A binder for this site on the phage ABA sandwich domain-containing protein from Geobacteraceae had two chemical needs to meet. An exposed strand edge offered backbone hydrogen bonds, while the surface beside it presented aromatic and aliphatic side chains bordered by polar and charged ones. All structures and outcomes here were computed, so every statement about binding is a prediction from a modeled interface.

Target sequence: MGIYTHKALDLLEKHQLDAAIAEKFLGWKLEDDPEKSSCKRWFDENGKPTKYGTGCGMKLFHPSEDLNIAFPEIIERLKESNLTITCTVACDIYTCGIYNDKQREMAHWYDETLGVAICKAALKLLIRKAKKESPQ

Starting minibinder, 85 residues: EEIRLETSEEGAYLVIDVDGKRYRLEIRRIGDKSIVFPVSVENLSDLVFALMEILRRAAKDDGAQRVEITITSKKGKTFITVRVR

The two are predicted to dock like this:
């Protein structure tokens, strides 16, 4: 998955963005479901099954299109890291900004869809952390 | 969908009715352009979604006002600040 540059992030389609959130932001893996071998399930970073999968009665993981996924799976995780999240709308454009406990901006993104703005802001935060670890 | 202000002997509340659900939020502080209230950590998406959609529609009807919803967490408690500019 070579999608973690700013340029690559800007070009992601929604399904690619959703997968990137699961795999890179959340640390999930998509594996065969042990109870339904024709279906795949998302497993969390500890190897435990989530409620999300590719079918067979499992919920589809599409936080870019469903705020009832984006908030519990992304926003709550950001809150647990003592980050502040600001959602803004003006002229039908949504912005998601992520700030640290000193109110400094760590990441932001905008889109016509709030779910996409949230997802891309979260991935931009991850890119920022990766750059901090790079030699200068 | 409806947002209204209720006052009583117990305090002031922001009441939001969306999709058959009612949220009754105690107003902790009213600033010049903001209202701050505590929320539970659960079902936050439903509340923020309702606020964003109702206020976005109202802002669009009134011509391009900016709606800002800030979600903060302090010592395990979640607060929402709503600003309209």
């Amino acid at each position: 998955m070579g999608i973690y540059t700013h340029k690559a992030l800007d070009l992601l389609e929604k399904h690619q963005l959703d997968a990137a959130i699961a795999e890179k932001f959340l640390g999930w893996k998509l594996e065969d479901d042990p109870e339904k071998s024709s279906c795949k399930r998302w497993f969390d970073e500890n190897g435990k099954p989530t409620k999300y999968g590719t079918g067979c009665g499992m919920k589809l993981f599409h936080p870019s299109e469903d705020l009832n996924i984006a908030f519990p799976e992304i926003i709550e995780r950001l809150k647990e890291s003592n980050l502040t999240i600001t959602c803004t709308v003006a002229c039908d454009i949504y912005t998601c900004g992520i700030y640290n406990d000193k109110q400094r901006e760590m990441a932001h993104w905008y889109d016509e869809t709030l779910g996409v703005a949230i997802c891309k802001a979260a991935l931009k935060l991850l890119i920022r952390k990766a750059k901090k670890e790079s030699p200068q | 969908e409806e947002i209204r202000l209720e006052t009583s002997e117990e305090g002031a509340y922001l009441v939001i009715d969306v999709d058959g659900k009612r949220y009754r939020l105690e107003i902790r502080r009213i600033g010049d352009k903001s209202i701050v209230f505590p929320v539970s950590v659960e079902n936050l998406s439903d509340l923020v979604f309702a606020l964003m959609e109702i206020l976005r529609r109202a802002a669009k009807d009134d011509g391009a006002q900016r709606v800002e919803i800030t979600i903060t967490s302090k010592k395990g408690k979640t607060f929402i600040t709503v600003r309209v500019r």

In the starting model, V67, I69 and I71 of binder strand 6 paired with the backbone of target V89, C87 and I85. Binder helix 1 lay alongside, running from target F71 to D92, with its M52 against target C87, T88, V89 and Y94. Each trial was made on the best design so far, called the reference.

## Trial 1: T70I

T70I gave a design predicted to bind more poorly than the reference. On binder strand 6, T70 had hydrogen-bonded to target T86. Isoleucine keeps the branched shape but lacks the hydroxyl, which may have mattered in this background, although the variant could not be placed reliably on the target. It was dropped.

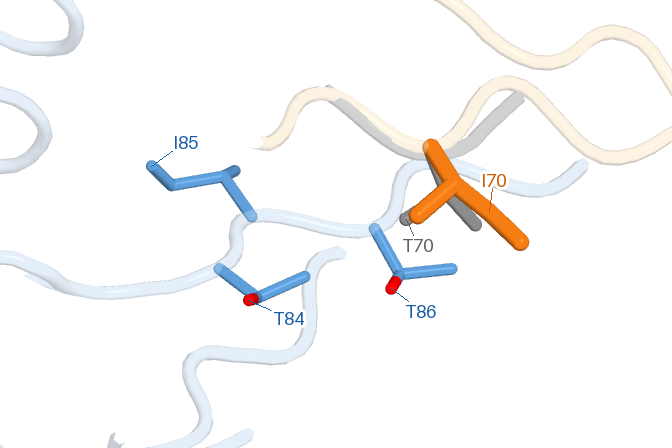
Binder T70I near target T84, I85 and T86, with the old side chain gray, the new one orange and target residues blue. Throughout, dashed lines are the polar contacts of just the one model drawn; some don't hold up in repeat predictions, and the text doesn't count them.

## Trial 2: L44F, V48I, R56K

After L44F, V48I and R56K, the binder was predicted to bind far more loosely. In helix 1, L44 and V48 had rested on target F71, while R56 had touched target V89, formed a salt bridge with D92 and hydrogen-bonded to Y94. Larger side chains may have crowded target F71, but the model was uncertain and no substitution was isolated. The reference stayed.

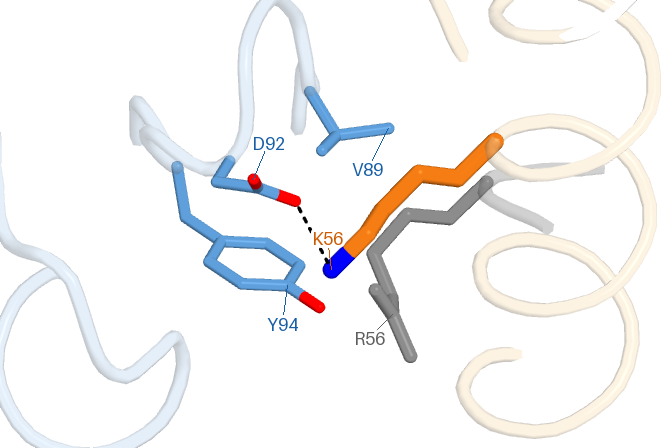
Binder R56K with target V89, D92 and Y94.

## Trial 3: V48I, F49Y, E68K

The V48I, F49Y and E68K variant showed much poorer predicted binding and was discarded. Binder V48, F49 and E68 had lain against target F71, L67 and T86, respectively. No dependable complex emerged, leaving extra bulk, a hydroxyl at a nonpolar contact and the charge reversal all as possible causes.

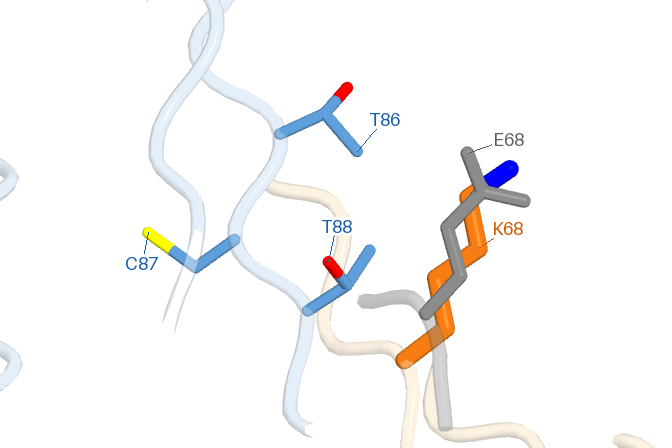
Binder E68K beside target T86, C87 and T88.

## Trial 4: E53D, Q65A, I71L

The predicted effect of E53D, Q65A and I71L on binding was negative. Binder E53 had hydrogen-bonded to target Y94, and binder Q65 had only grazed target V89 and A90. Binder I71 had contacted target F71 and K79. A shorter acid or altered branching could have spoiled the fit, but the new geometry was unresolved. None was kept.

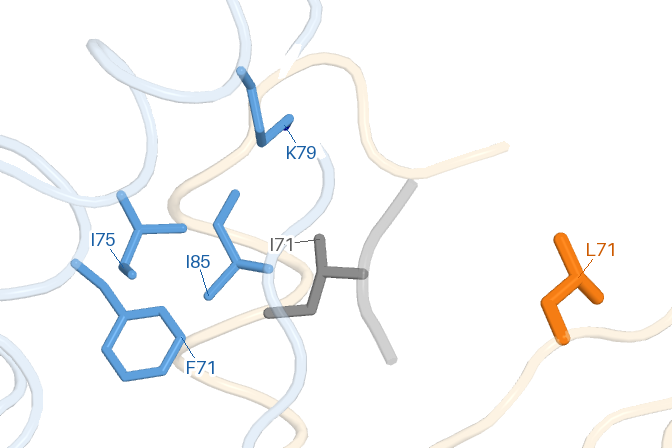
Binder I71L laid onto the earlier design's pose, with target F71, I75, K79 and I85.

## Trial 5: R56K, T70I, T72E

R56K, T70I and T72E produced a better predicted binder, which became the reference. Binder K56 kept the contact with target V89 and the salt bridge to D92, but lacked arginine's hydrogen bond to Y94. Binder I70 only brushed target T84, I85 and T86, and binder E72 lay against target T84 as threonine had.

These contacts did not explain the gain. Since T70I alone had been unfavorable, its companions apparently outweighed or altered its effect.

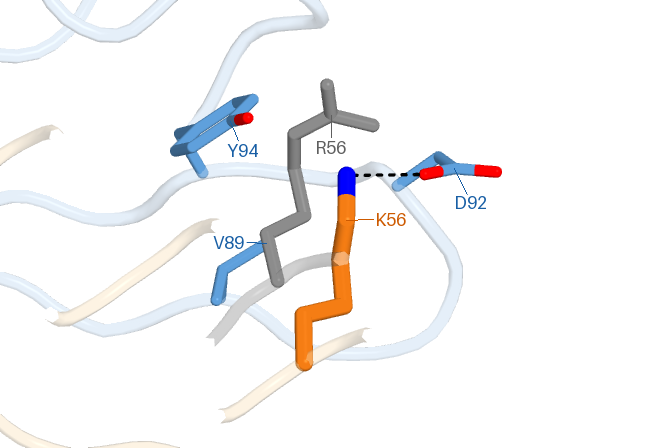
Binder R56K alongside target V89, D92 and Y94.

## Trial 6: V48G

After V48G, the binder was expected to bind much more loosely. Its V48 had met the ring of target F71, and the glycine variant had no trustworthy placement. Glycine removes that nonpolar surface and tends to destabilize helices, either of which could explain the loss. Valine stayed.

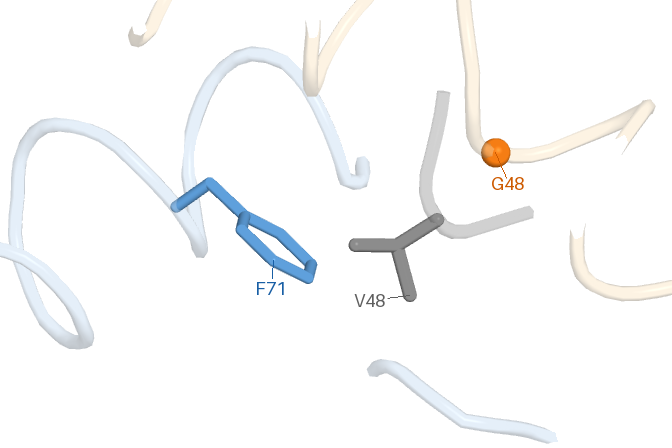
Binder V48G laid onto the earlier design's pose, with target F71.

## Trial 7: R66I

The R66I variant showed far poorer computed binding and was set aside. On binder strand 6, R66 had reached across target T88 and A90. A shorter side chain branched near the backbone may have fitted this spot badly, though the modeled complex was too uncertain to confirm it.

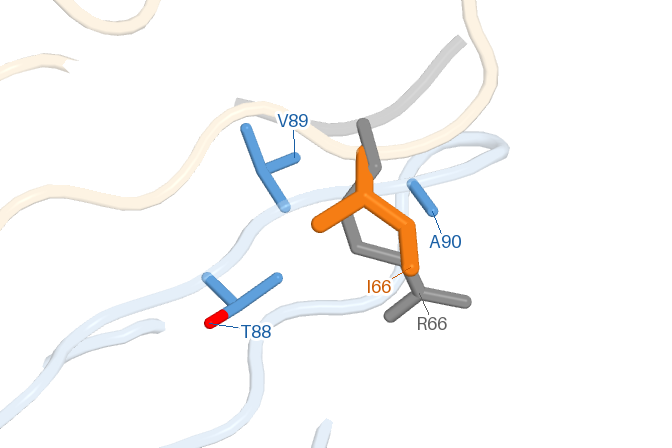
Binder R66I near target T88, V89 and A90.

## Trial 8: V67Y

The modeled effect of V67Y on binding was strongly negative. Binder V67 had engaged target V89 through both backbone and side chain. The variant's position could not be established, but a tyrosine ring was plausibly too large for the space where the strands met. The reference was unchanged.

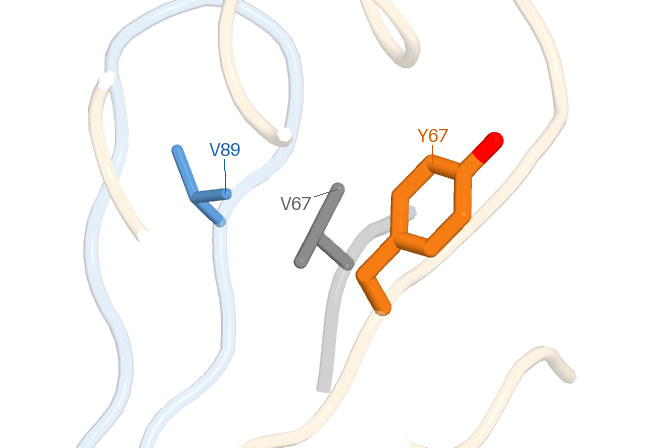
Binder V67Y with target V89.

## Trial 9: L44E, S45T, E53D

L44E, S45T and E53D made a much poorer predicted binder than the reference. In helix 1, L44 had covered target F71, S45 had touched target L67 and F71 and hydrogen-bonded to N68, and E53 had bonded to target Y94. Placing a carboxylate against an aromatic ring may have been costly, but without a reliable structure or separate variants the cause stayed open. All were dropped.

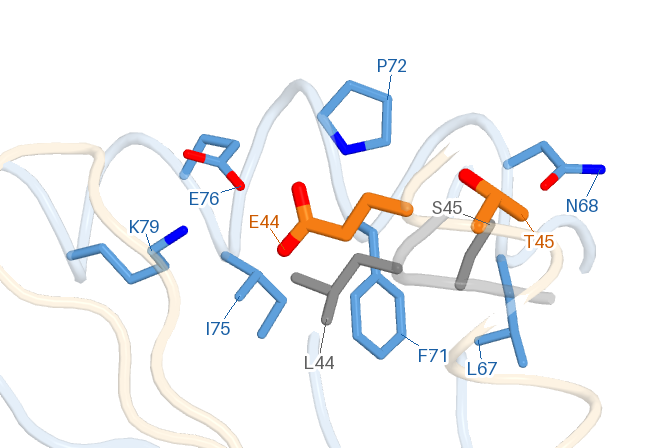
Binder S45T and L44E laid onto the earlier design's pose, near target L67, N68, F71 and P72.

## Trial 10: E68Y

After E68Y, the binder was predicted to bind more loosely. Its glutamate had touched target T86, and tyrosine reached T88 as well. Elsewhere, however, binder S45 lost its hydrogen bond to target N68 and its contact with F71, and binder M52 lost target T88. The ring seemed to gain local contact at the expense of the helix, and was not kept.

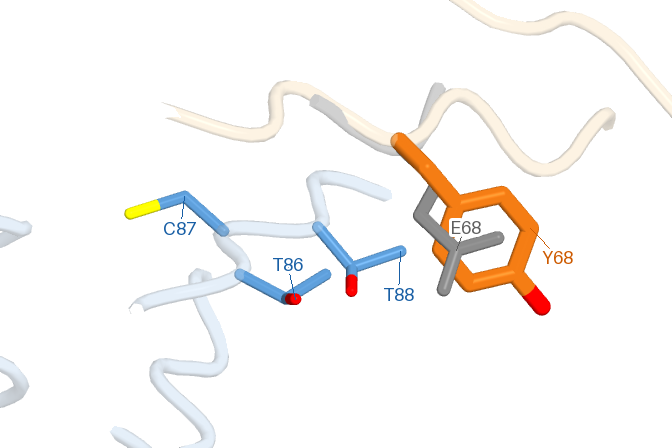
Binder E68Y beside target T86, C87 and T88.

## Trial 11: D46A

The D46A variant showed poorer predicted binding. Both aspartate and alanine at this helix 1 position only skimmed target N68. Yet binder S45 lost its hydrogen bond to that residue, and binder M52 traded target C87 and T88 for L114. Aspartate may therefore have helped seat the helix indirectly, and it was retained.

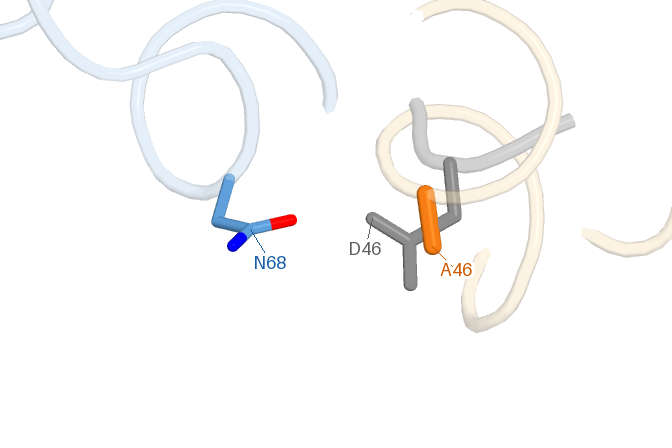
Binder D46A near target N68.

## Trial 12: F49Y, V67A, I71R

The computed effect of F49Y, V67A and I71R on binding was sharply negative. Binder F49 had contacted target L67 and Y94, binder V67 target V89, and binder I71 target F71 and K79. The substitutions made these side chains smaller or more polar, and could have put a positive charge near target K79. No credible arrangement was found to distinguish these explanations, and the reference stood.

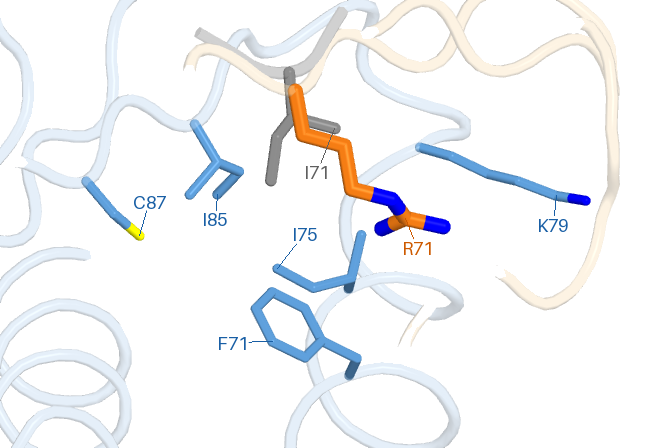
Binder I71R with target F71, I75, K79, I85 and C87.

## Trial 13: E68D

E68D yielded a better predicted binder and was carried forward. On binder strand 6, glutamate had leaned on target T86, whereas aspartate hydrogen-bonded to target T88. With the charge unchanged, the likely advantage was geometric: one methylene fewer appeared to put the carboxylate at a suitable distance from the threonine.

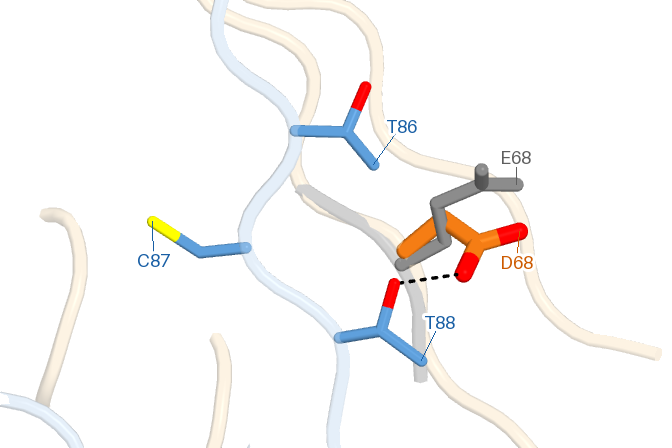
Binder E68D beside target T86, C87 and T88.

## Trial 14: E53D

After E53D, the binder was expected to bind more loosely. Its E53 had hydrogen-bonded to target Y94, but aspartate made no lasting contact, and binder V67 also lost its packing against target V89. The same shortening that suited position 68 apparently left this helix position out of reach. Glutamate stayed.

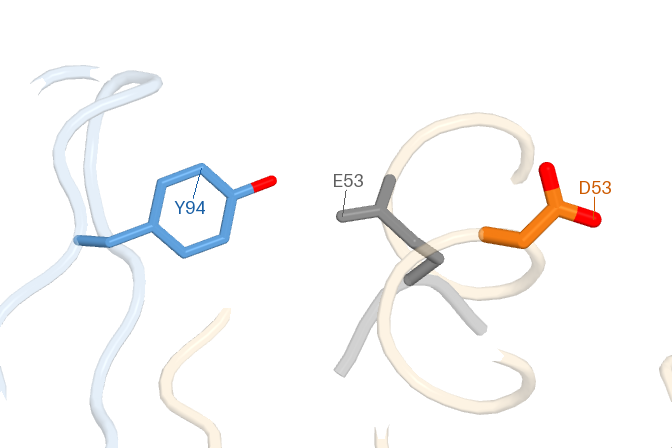
Binder E53D with target Y94.

## Trial 15: V41E

The V41E variant showed better predicted binding and became the reference. Neither side chain at this binder loop position made a persistent contact with the target. Nearby, binder N43 gained contact with target P72, while binder I71 lost target F71. A shift in the loop before helix 1 was possible, but the contacts gave no clear explanation.

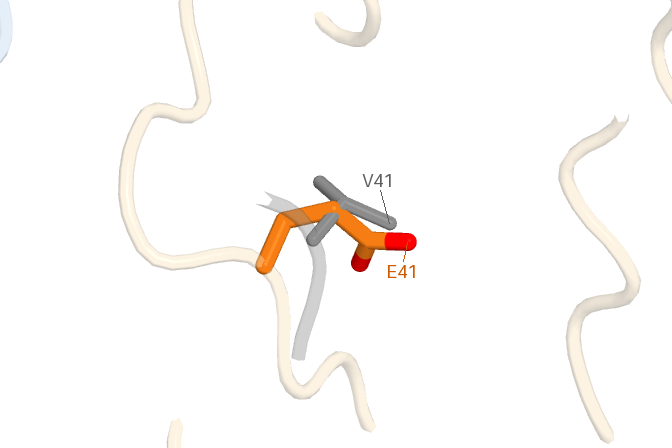
Binder V41E, with no target residue close enough to be drawn.

## Trial 16: S45A, R66Y, I70L

The predicted effect of S45A, R66Y and I70L on binding was positive, and all three entered the reference. Binder A45 gave up serine's hydrogen bond but nestled against target L67, N68 and F71. Binder Y66 kept target A90 while losing T88, and binder L70 reached target T84 as well as T86. Better nonpolar fit may have outweighed the lost bond, though no single substitution could be credited.

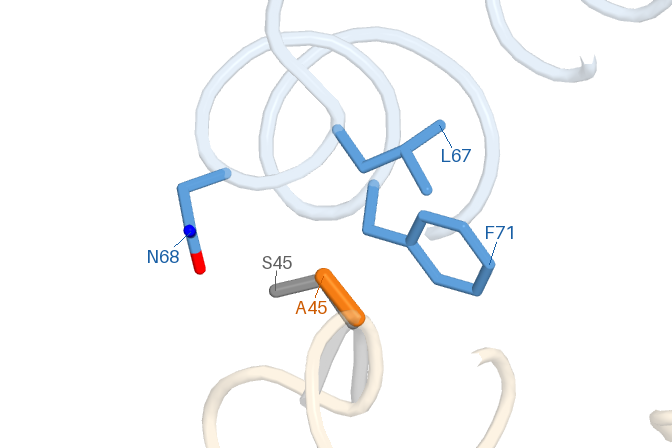
Binder S45A near target L67, N68 and F71.

## Trial 17: F49I, M52V, L70I

F49I, M52V and L70I gave a poorer predicted binder than the reference and were discarded. Binder I49 held target L67 but lost Y94. Where binder M52 had spanned target C87, T88, V89 and Y94, valine scarcely reached the last two. Binder I70 lost target T84, and binder E53 lost its bond to target Y94. Thinner packing around that tyrosine was a plausible shared cause.

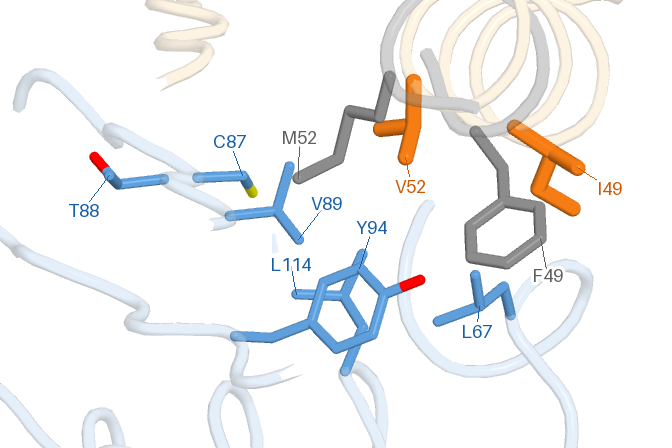
Binder M52V and F49I with target L67, C87, T88, V89, Y94 and L114.

## Trial 18: V67Y

After V67Y on this later reference, the binder was predicted to bind far more loosely. Its Y67 kept the backbone hydrogen bond to target V89 but lost the side-chain packing, and binder F49 lost target Y94. Target D92 gained packing from binder K56 and a salt bridge from binder K60, which evidently did not compensate. As in trial 8, the ring seemed too bulky, and valine stayed.

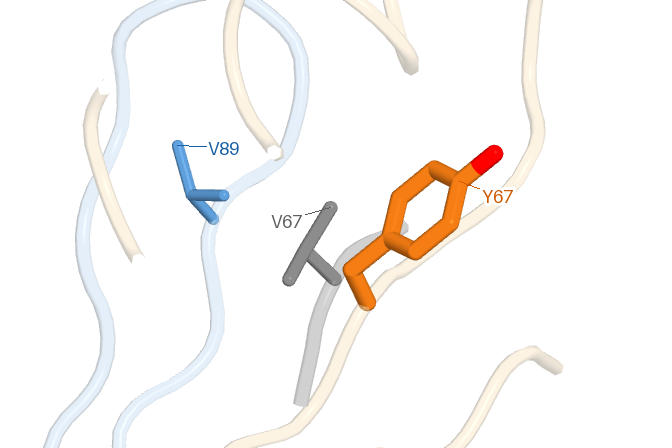
Binder V67Y beside target V89.

## The resulting design and the target's preferences

The best design came from trial 16 and was predicted to bind far better than the start, with a confidently modeled interface. It carried V41E, S45A, R56K, R66Y, E68D, T70L and T72E.

Final sequence: EEIRLETSEEGAYLVIDVDGKRYRLEIRRIGDKSIVFPVSEENLADLVFALMEILKRAAKDDGAQYVDILIESKKGKTFITVRVR

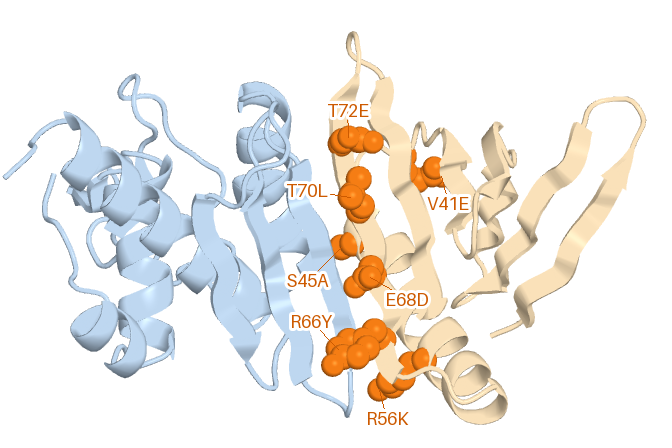
The final complex, with the target pale blue, the binder pale orange and side chains that differ from the start as orange spheres.

The predictions favored a binder strand paired with target I85, C87 and V89, with compact valine rather than tyrosine at binder position 67. At binder position 68, aspartate bonded to target T88 was preferred to glutamate or tyrosine. Binder Y66, L70 and E72 were supported only in combinations, whereas loop residue E41 helped on its own for unclear reasons.

On the binder helix, the favored designs kept nonpolar L44 and V48 against target F71, aromatic F49 against target L67 and Y94, and long, flexible M52 across the target strand. Small A45 fitted, with binder N43 and D46 supplying hydrogen bonds to target N68 in the final model. Binder position 53 needed glutamate's reach to target Y94, and a positive side chain at 56 paired with target D92. The predictions argued against removing the binder's acid at 46 or shortening it at 53, and most strongly, among single substitutions, against glycine at 48, isoleucine at 66 and tyrosine at 67.